A surface that mixes aliphatic side chains, charges and exposed backbone poses a chemical problem: a binder has to cover the greasy parts without leaving buried polar groups unpaired. Here a nanobody faced such a site, formed by helices and loops of an XRE family transcriptional regulator from the Bacillus cereus group. All structures and effects on binding were computed rather than measured.

Target: MPENKIGNRIKEVRVDILDLRQEDFAKLINIAKSMISLYENGRRKPSRETVENISTISGVSADYIMGISDNKYQNEHNMPQSEKELLNTFNKVKLLPLEQQDKIREVIENILILIDLEKKS

Starting nanobody: QVQLQESGGGLVQAGGSLKLSCTASGLTFIVSIMGWFRQIARKKREFVASIIAAIGKTNYLDSVKGRFIISRDDAKNTLYLQMNSLKPEDTAVYYCAAGLNIMNRKDSSYYNYWGQGTQVTVSS

Predicted complex (target, then binder):
């Protein structure tokens, strides 16, 4: 299926960063709840003004939301401390030989599988 | 130049109540969120409660849920924290904070403006 990058990023901002229901999110940016649903499922593209409003209330880069950049935050100051620490750890891993990087990736993947199983039990 | 001023702290016996107030002045821009944090000694400021200005959505630290009520008077630009059923572990300096965006609203480093704090002491 075609990738819905903008809609997925809007949903990421709403759910993962802001922890808001669609109704509350729509109120914050002054649009109808149905428009949030259309943006998130990819049936409608948001205007530049809408993306800029989301960016302002969330601290997430408008370019990230539009799919133009992979840099999520307007600056590193807006990055959560836990994400800063993970980024620092990731950068240390990148300095290792590739074989060691692969072993670390496998361990992380196994931990993520275990976490998902705990959510379902 | 934004100034936040807390009031209403003091000494109270366990099981008692206090109501904290925070009056904002000098606001020349829109704040998106206001909240209360508390701090014990050299520990980092602990999130207590927040309210998103435009929609009135509240969040609470789990240990205060049901006992503390955050509210806001839009006309007076004043934030409140009603603290009921107080416990000795609630003893701390309480800070009022305001943020320009609602990113990471439980993390004190994401709030832009801070009051000087008011001491709350709960005796057993």
């Amino acid at each position: 299926m075609p990738e819905n990058k903008i809609g997925n990023r809007i949903k990421e901002v709403r759910v993962d960063i802001l922890d808001l229901r669609q109704e509350d999110f729509a109120k914050l940016i002054n649009i109808a709840k149905s428009m949030i649903s259309l943006y998130e499922n990819g049936r409608r593209k948001p205007s530049r003004e809408t993306v800029e409003n989301i960016s302002t209330i969330s601290g997430v880069s408008a370019d990230y939301i539009m799919g133009i950049s992979d840099n999520k935050y307007q600056n590193e100051h807006n990055m959560p401390q836990s994400e800063k620490e993970l980024l620092n750890t990731f950068n240390k891993v990148k300095l290792l030989p590739l074989e060691q990087q692969d072993k670390i990736r496998e361990v992380i993947e196994n931990i993520l599988i275990l976490i998902d199983l705990e959510k379902k039990s | 130049q934004v100034q936040l001023q807390e009031s209403g702290g003091g000494l109270v016996q366990a099981g008692g109540s206090l109501k904290l107030s925070c009056t904002a002045s000098g606001l020349t821009f829109i704040v998106s969120i206001m909240g209360w944090f508390r701090q014990i000694a050299r520990k980092k400021r602990e999130f207590v409660a927040s309210i998103i200005a435009a929609i009135g959505k509240t969040n609470y630290l789990d240990s205060v849920k049901g006992r503390f009520i955050i509210s806001r008077d839009d006309a007076k630009n004043t934030l409140y924290l009603q603290m009921n059923s107080l416990k000795p572990e609630d003893t701390a300096v309480y800070y009022c904070a305001a943020g320009l965006n609602i990113m990471n609203r439980k993390d004190s480093s994401y709030y832009n403006y801070w009051g000087q704090g008011t001491q709350v002491t709960v005796s057993s």

Numbering is sequential along each chain, not by an antibody scheme. In the starting model, the nanobody's CDR2 lay against target Leu20, Asp24, Lys27 and Leu28, while CDR3 reached the stretches around target Ile17, Ile57 and Asn78. Each design was made from the template, the best sequence up to that point.

The first design changed methionine 103 to tryptophan and arginine 105 to leucine in CDR3, and came out behind in the prediction. Met103 had nestled among target Ile17, Val60 and Tyr73, while Arg105 hydrogen-bonded to the backbone of target Leu18 and Asp19. No reliable pose emerged, but tryptophan may have been too bulky, and a leucine side chain cannot donate hydrogen bonds.

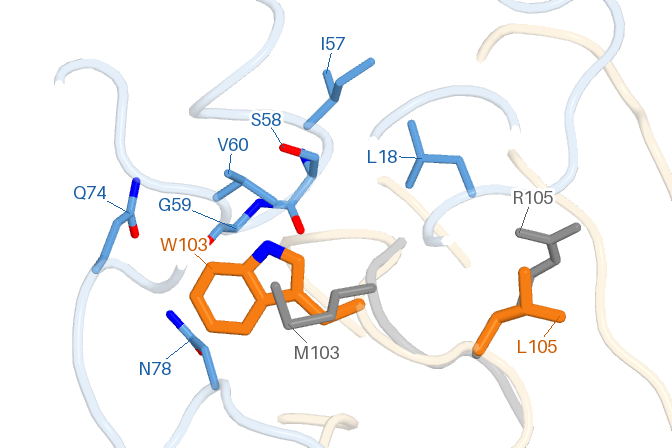
Methionine 103 to tryptophan and arginine 105 to leucine, overlaid on the template's pose, with old side chains gray, new ones orange and target residues, including Leu18 and Val60, blue. In every panel, a dashed line is a polar contact in that particular model; the text follows the consensus of the predictions, so the two can differ.

Serine 109 to glycine, in CDR3, was predicted to be harmless but no improvement. The serine had only grazed target His77, so there was apparently little to lose.

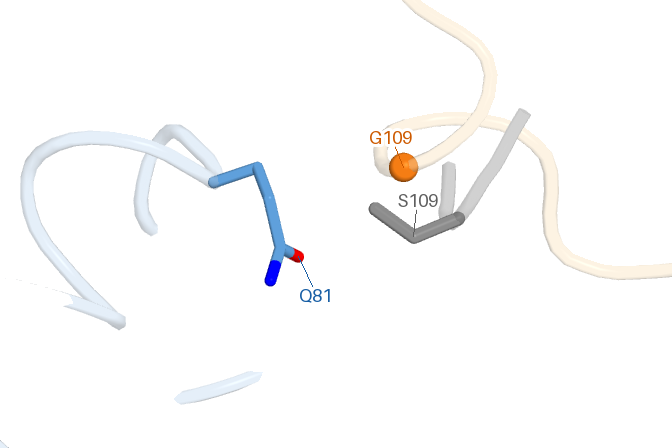
Serine 109 to glycine, near target Gln81.

Changing asparagine 104 to tryptophan in CDR3 left predicted binding about the same. Where asparagine had hardly reached the target, tryptophan lay against Asp16, Ile17 and Pro80 and paired its backbone with that of Ile17. Binder Asn101, however, lost its packing on target Ile57 and Ser58, perhaps cancelling the gain. The template stayed.

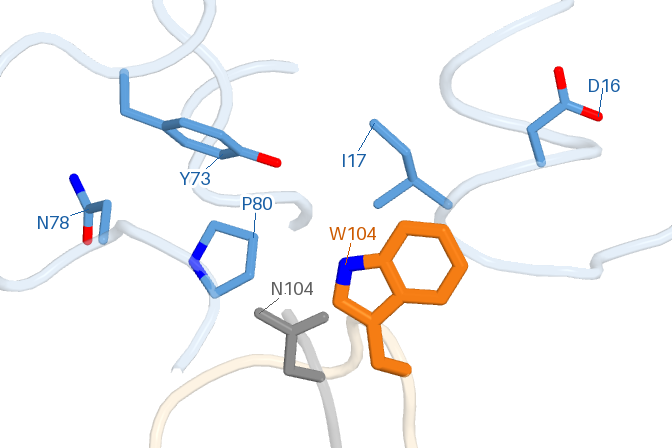
Asparagine 104 to tryptophan, beside target Asp16, Ile17 and Pro80.

Isoleucine 55 to glutamine and lysine 57 to tyrosine in CDR2, with tyrosine 110 to serine in CDR3, were disfavored by the calculation. Ile55 had covered target Asp24, Lys27 and Leu28, Lys57 had rested on target Leu20, and Tyr110 had lain along target Asn78 to Pro80. The complex could not be modelled with confidence, so lost nonpolar packing was only a plausible cause.

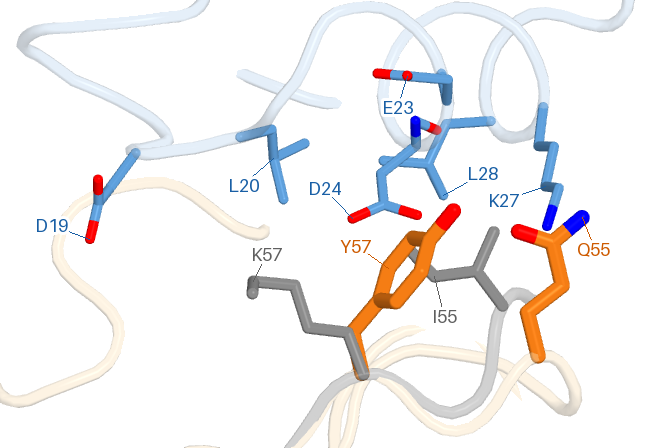
Isoleucine 55 to glutamine and lysine 57 to tyrosine, overlaid on the template's pose near target Leu20, Asp24 and Leu28.

With asparagine 101 to phenylalanine, isoleucine 102 to methionine and arginine 105 to histidine, predicted binding was weaker. Asn101 had followed target Ile57 to Gly59, and Ile102 had touched target Leu18 while bonding backbone to backbone with Ile57. Changing both, and shortening the donor at 105, may have unseated CDR3, though the new pose was uncertain.

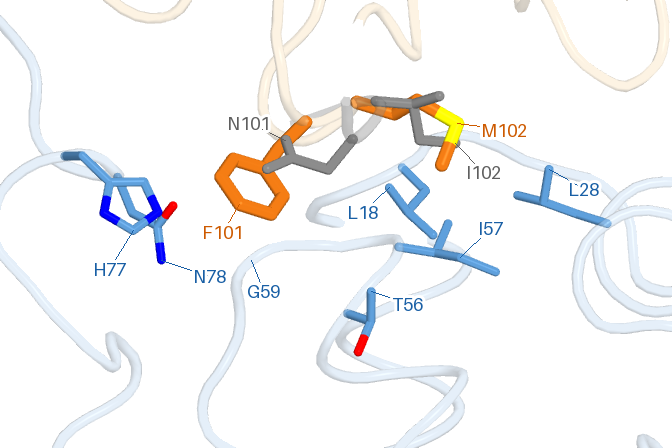
Asparagine 101 to phenylalanine and isoleucine 102 to methionine, near target Leu18, Ile57 and Gly59.

Alanine 54 to lysine in CDR2, with tyrosine 110 to phenylalanine, came out ahead in the prediction and became the template. Alanine had merely brushed target Leu28; lysine packed against it and hydrogen-bonded to target Asn30, as suits a hydrocarbon stem with a polar tip. Phe110 gave up the tyrosine's packing and its bonds to the backbone of target Asn78 and Met79. The contacts pointed toward the lysine, but neither mutation was tested alone.

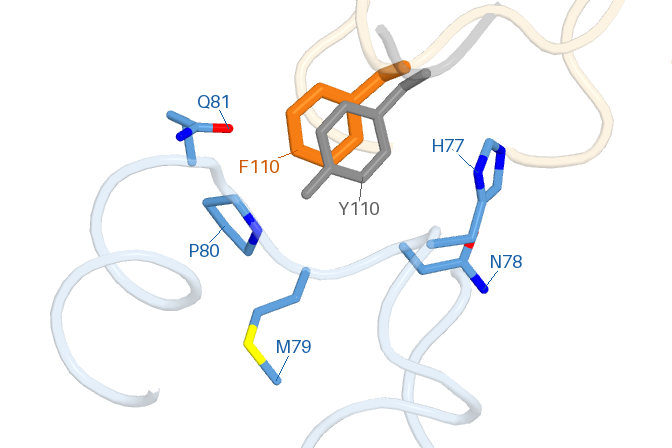
Tyrosine 110 to phenylalanine, near target Asn78, Met79 and Pro80.

Lysine 54 to leucine, with isoleucine 102 to phenylalanine and asparagine 112 to leucine in CDR3, was strongly disfavored by the calculation. Leucine could not keep the bond to target Asn30, and a rigid ring at 102 may have crowded target Leu18; Asn112 had made no lasting contact. Without a trustworthy pose, the cause remained open.

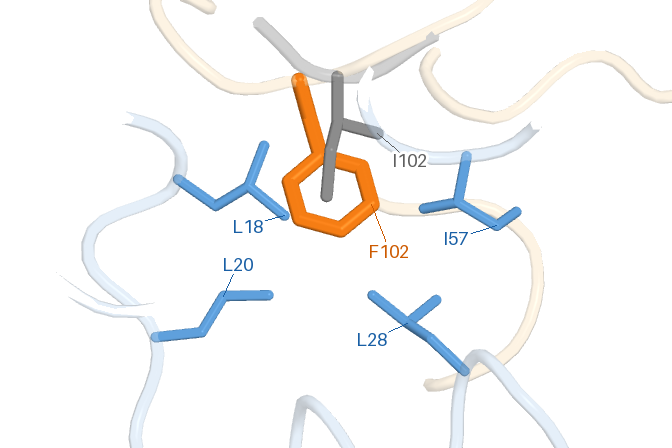
Isoleucine 102 to phenylalanine, overlaid on the template's pose among target Leu18, Leu20, Leu28 and Ile57.

Isoleucine 55 to tyrosine, with leucine 100 to glutamine in CDR3, made predicted binding far weaker. Leu100 had only skimmed target Thr56, whereas Ile55 sat against the helix bearing target Asp24 and Leu28. Tyrosine might have been too large there, but the design found no dependable placement.

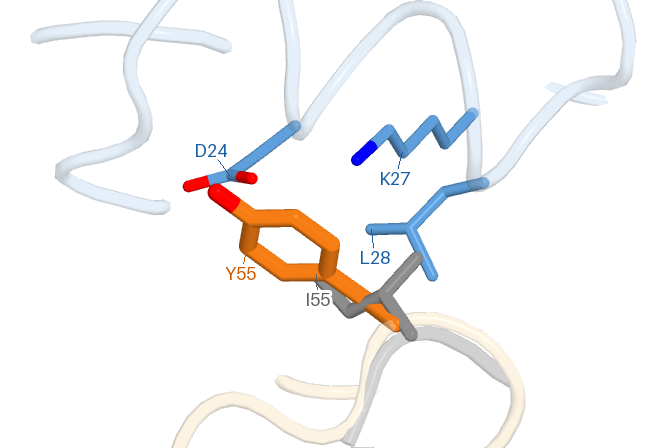
Isoleucine 55 to tyrosine, overlaid on the template's pose beside target Asp24, Lys27 and Leu28.

Serine 32 to arginine, in CDR1, was predicted to be helpful and was carried forward. Serine had made no stable contact, while arginine packed against target Ile57. Its reach seemed to outweigh the loss of the bond between binder Lys54 and target Asn30.

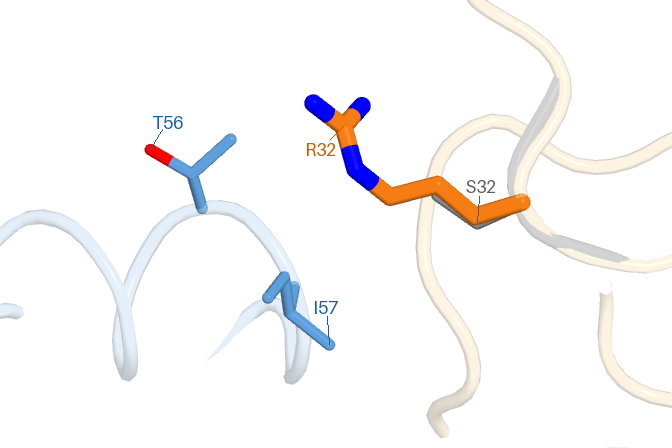
Serine 32 to arginine near target Thr56 and Ile57, with the old binder laid onto the new pose.

Asparagine 104 to tyrosine, aspartate 107 to arginine and serine 109 to glutamate, all in CDR3, were together favored by the calculation and entered the template. None of the old residues had held the target steadily. Tyr104 paired its backbone with target Ile17, packed against Ile17 and Pro80, and hydrogen-bonded to Tyr73. Glu109 bonded to the backbone of target Gln81, which Arg107 only grazed. Elsewhere, binder Lys57 gained a salt bridge to target Asp24 and Lys54 regained target Asn30, although Met103 lost some packing. Since tryptophan at 104 had made similar contacts without benefit, the ring alone could not be credited.

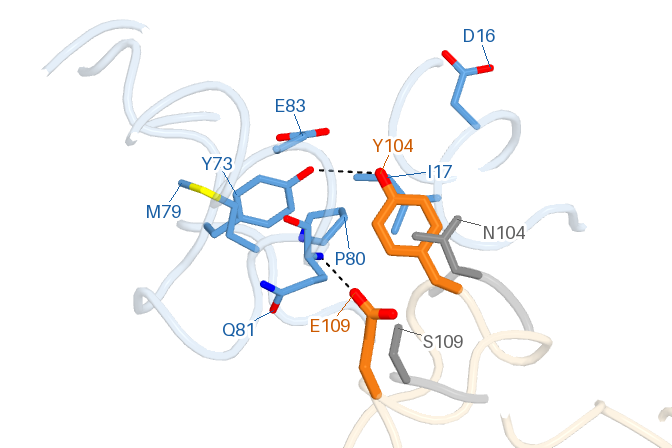
Asparagine 104 to tyrosine and serine 109 to glutamate, near target Ile17, Tyr73, Pro80 and Gln81.

Isoleucine 33 to alanine, in CDR1, was predicted to be harmful. Neither residue engaged the target, yet binder Lys54, Lys57 and Tyr104 lost contacts with target Asn30, Leu20 and Tyr73, respectively. The isoleucine may have supported the neighboring loops in this particular template.

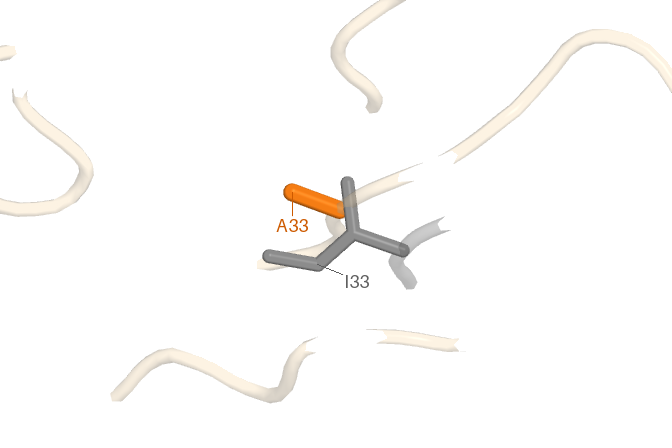
Isoleucine 33 to alanine, with no target residue close enough to draw.

Isoleucine 33 to alanine returned with phenylalanine 29 to serine, also in CDR1, and isoleucine 102 to leucine; predicted binding was stronger, and all three were kept. Positions 29 and 33 stayed off the interface. Leu102 released target Leu18 but held Leu28 and Ile57. Binder Met103 gained a backbone bond to target Ser58 and packing on Val60, and binder Lys106 formed a salt bridge with target Asp19, while Tyr104 lost target Tyr73 and Pro80. Moving the branch point at 102 may have let CDR3 settle differently, though the contacts did not explain why Ala33 was now tolerated.

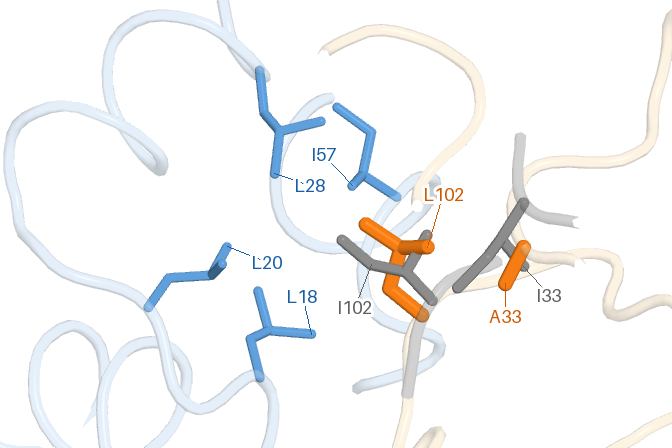
Isoleucine 102 to leucine and isoleucine 33 to alanine, with target Leu18, Leu28 and Ile57.

Arginine 32 to asparagine came out behind in the prediction. By now the arginine touched target Thr56 and Ile57 only lightly, but asparagine lost even that, and binder Lys54 let go of target Asn30. Like serine, it was probably too short.

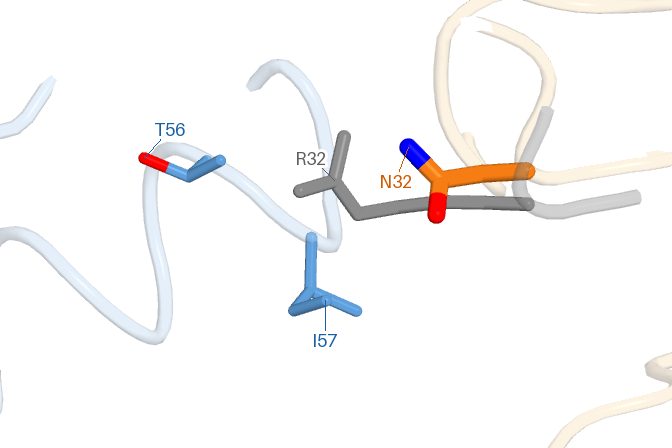
Arginine 32 to asparagine, near target Thr56 and Ile57.

Lysine 54 to leucine, leucine 102 to isoleucine and tyrosine 104 to histidine gave far weaker predicted binding. Leu54 still packed against target Leu28 but lacked lysine's hydrogen bonds to that residue's backbone and to Asn30. Ile102 recovered target Leu18, while Met103 lost its backbone bond to target Ser58. His104 preserved the tyrosine's contacts, making the missing hydrogen bonds the likelier cause.

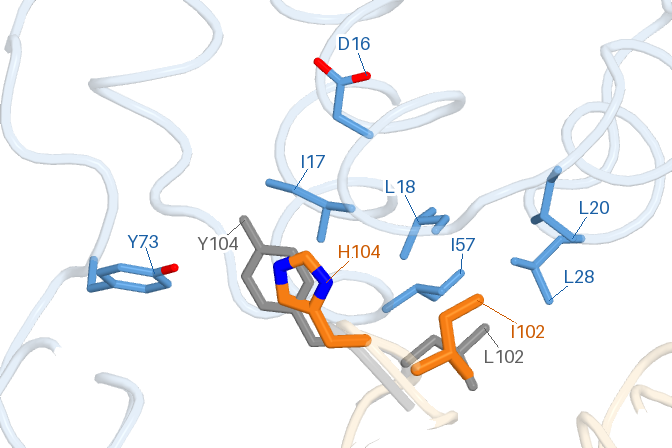
Leucine 102 to isoleucine and tyrosine 104 to histidine, near target Ile17, Leu18 and Ile57.

Lysine 54 to threonine, isoleucine 55 to valine and asparagine 101 to alanine were disfavored by the calculation. Each shortened a contacting side chain: Thr54 made no bond to target Asn30, Val55 lost target Asp24, and Ala101 only brushed target Ser58 and Gly59. The salt bridge to target Asp19 also went, and new CDR3 contacts with target Lys72, Tyr73 and His77 evidently did not compensate.

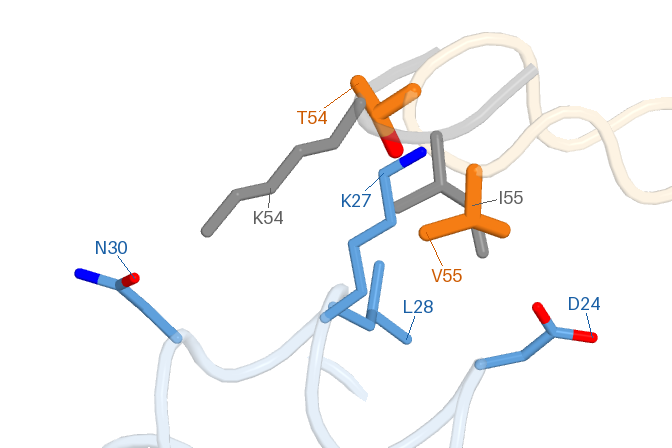
Isoleucine 55 to valine and lysine 54 to threonine, beside target Asp24, Lys27, Leu28 and Asn30.

Arginine 32 to isoleucine, leucine 102 to isoleucine and tyrosine 104 to glycine fell far behind in the prediction. Ile32 packed against target Ile57, but Gly104 lost hold of target Ile17, perhaps because glycine loosened the loop. Binder Lys54 lost its hydrogen bonds, and isoleucine at 102 again coincided with loss of the backbone bond between Met103 and target Ser58.

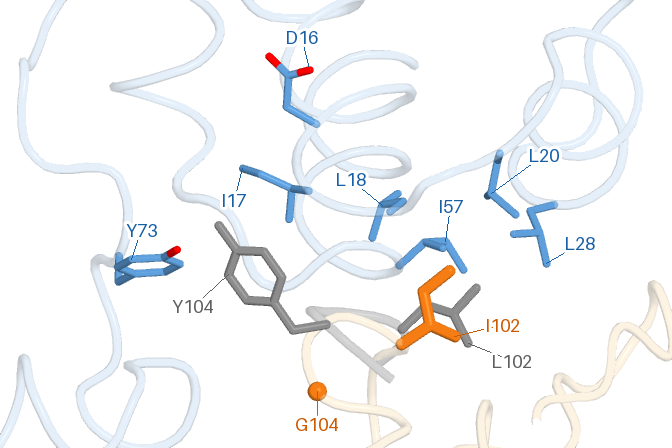
Leucine 102 to isoleucine and tyrosine 104 to glycine, near target Ile17, Leu18 and Ile57.

The best design was the template carrying Ser29, Arg32, Ala33, Lys54, Leu102, Tyr104, Arg107, Glu109 and Phe110. Its predicted binding was far stronger than that of the starting nanobody, and its interface was modelled with confidence, with Phe110 now resting on target Asn78 and Pro80.

Final nanobody: QVQLQESGGGLVQAGGSLKLSCTASGLTSIVRAMGWFRQIARKKREFVASIIAKIGKTNYLDSVKGRFIISRDDAKNTLYLQMNSLKPEDTAVYYCAAGLNLMYRKRSEFYNYWGQGTQVTVSS

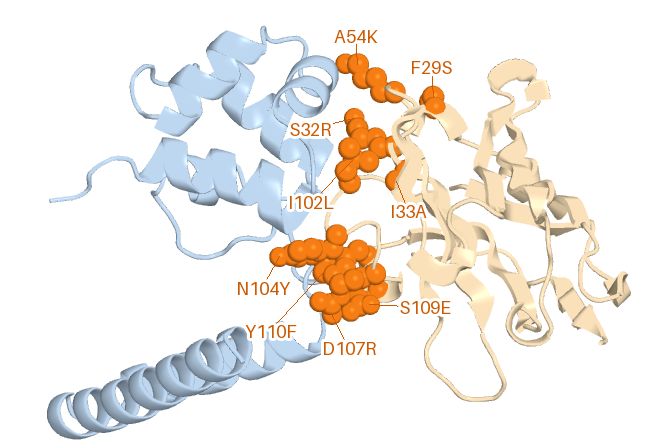
The final complex, with the target pale blue, the binder pale orange and side chains that differ from the start as orange spheres.

Against this target, the predictions favored a CDR3 that paired backbone with backbone while covering nonpolar side chains. Binder positions 102, 103 and 104 bonded to target Ile57, Ser58 and Ile17, and did best with leucine, a flexible methionine and an aromatic ring, respectively. Beside them, Arg105 reached the backbone of target Leu18 and Lys106 met target Asp19. In CDR2, the calculation preferred a long hydrogen-bond donor at 54, isoleucine at 55 and lysine at 57 opposite target Asp24; in CDR1, it preferred arginine at 32 to short polar residues.

The predictions disfavored designs that put large rings at 55 or 101 to 103, trimmed the side chains at the interface, or replaced the long basic residues at 54 and 105. Most of those mutations came in groups, so the evidence against any one of them was less direct than the evidence for arginine at 32.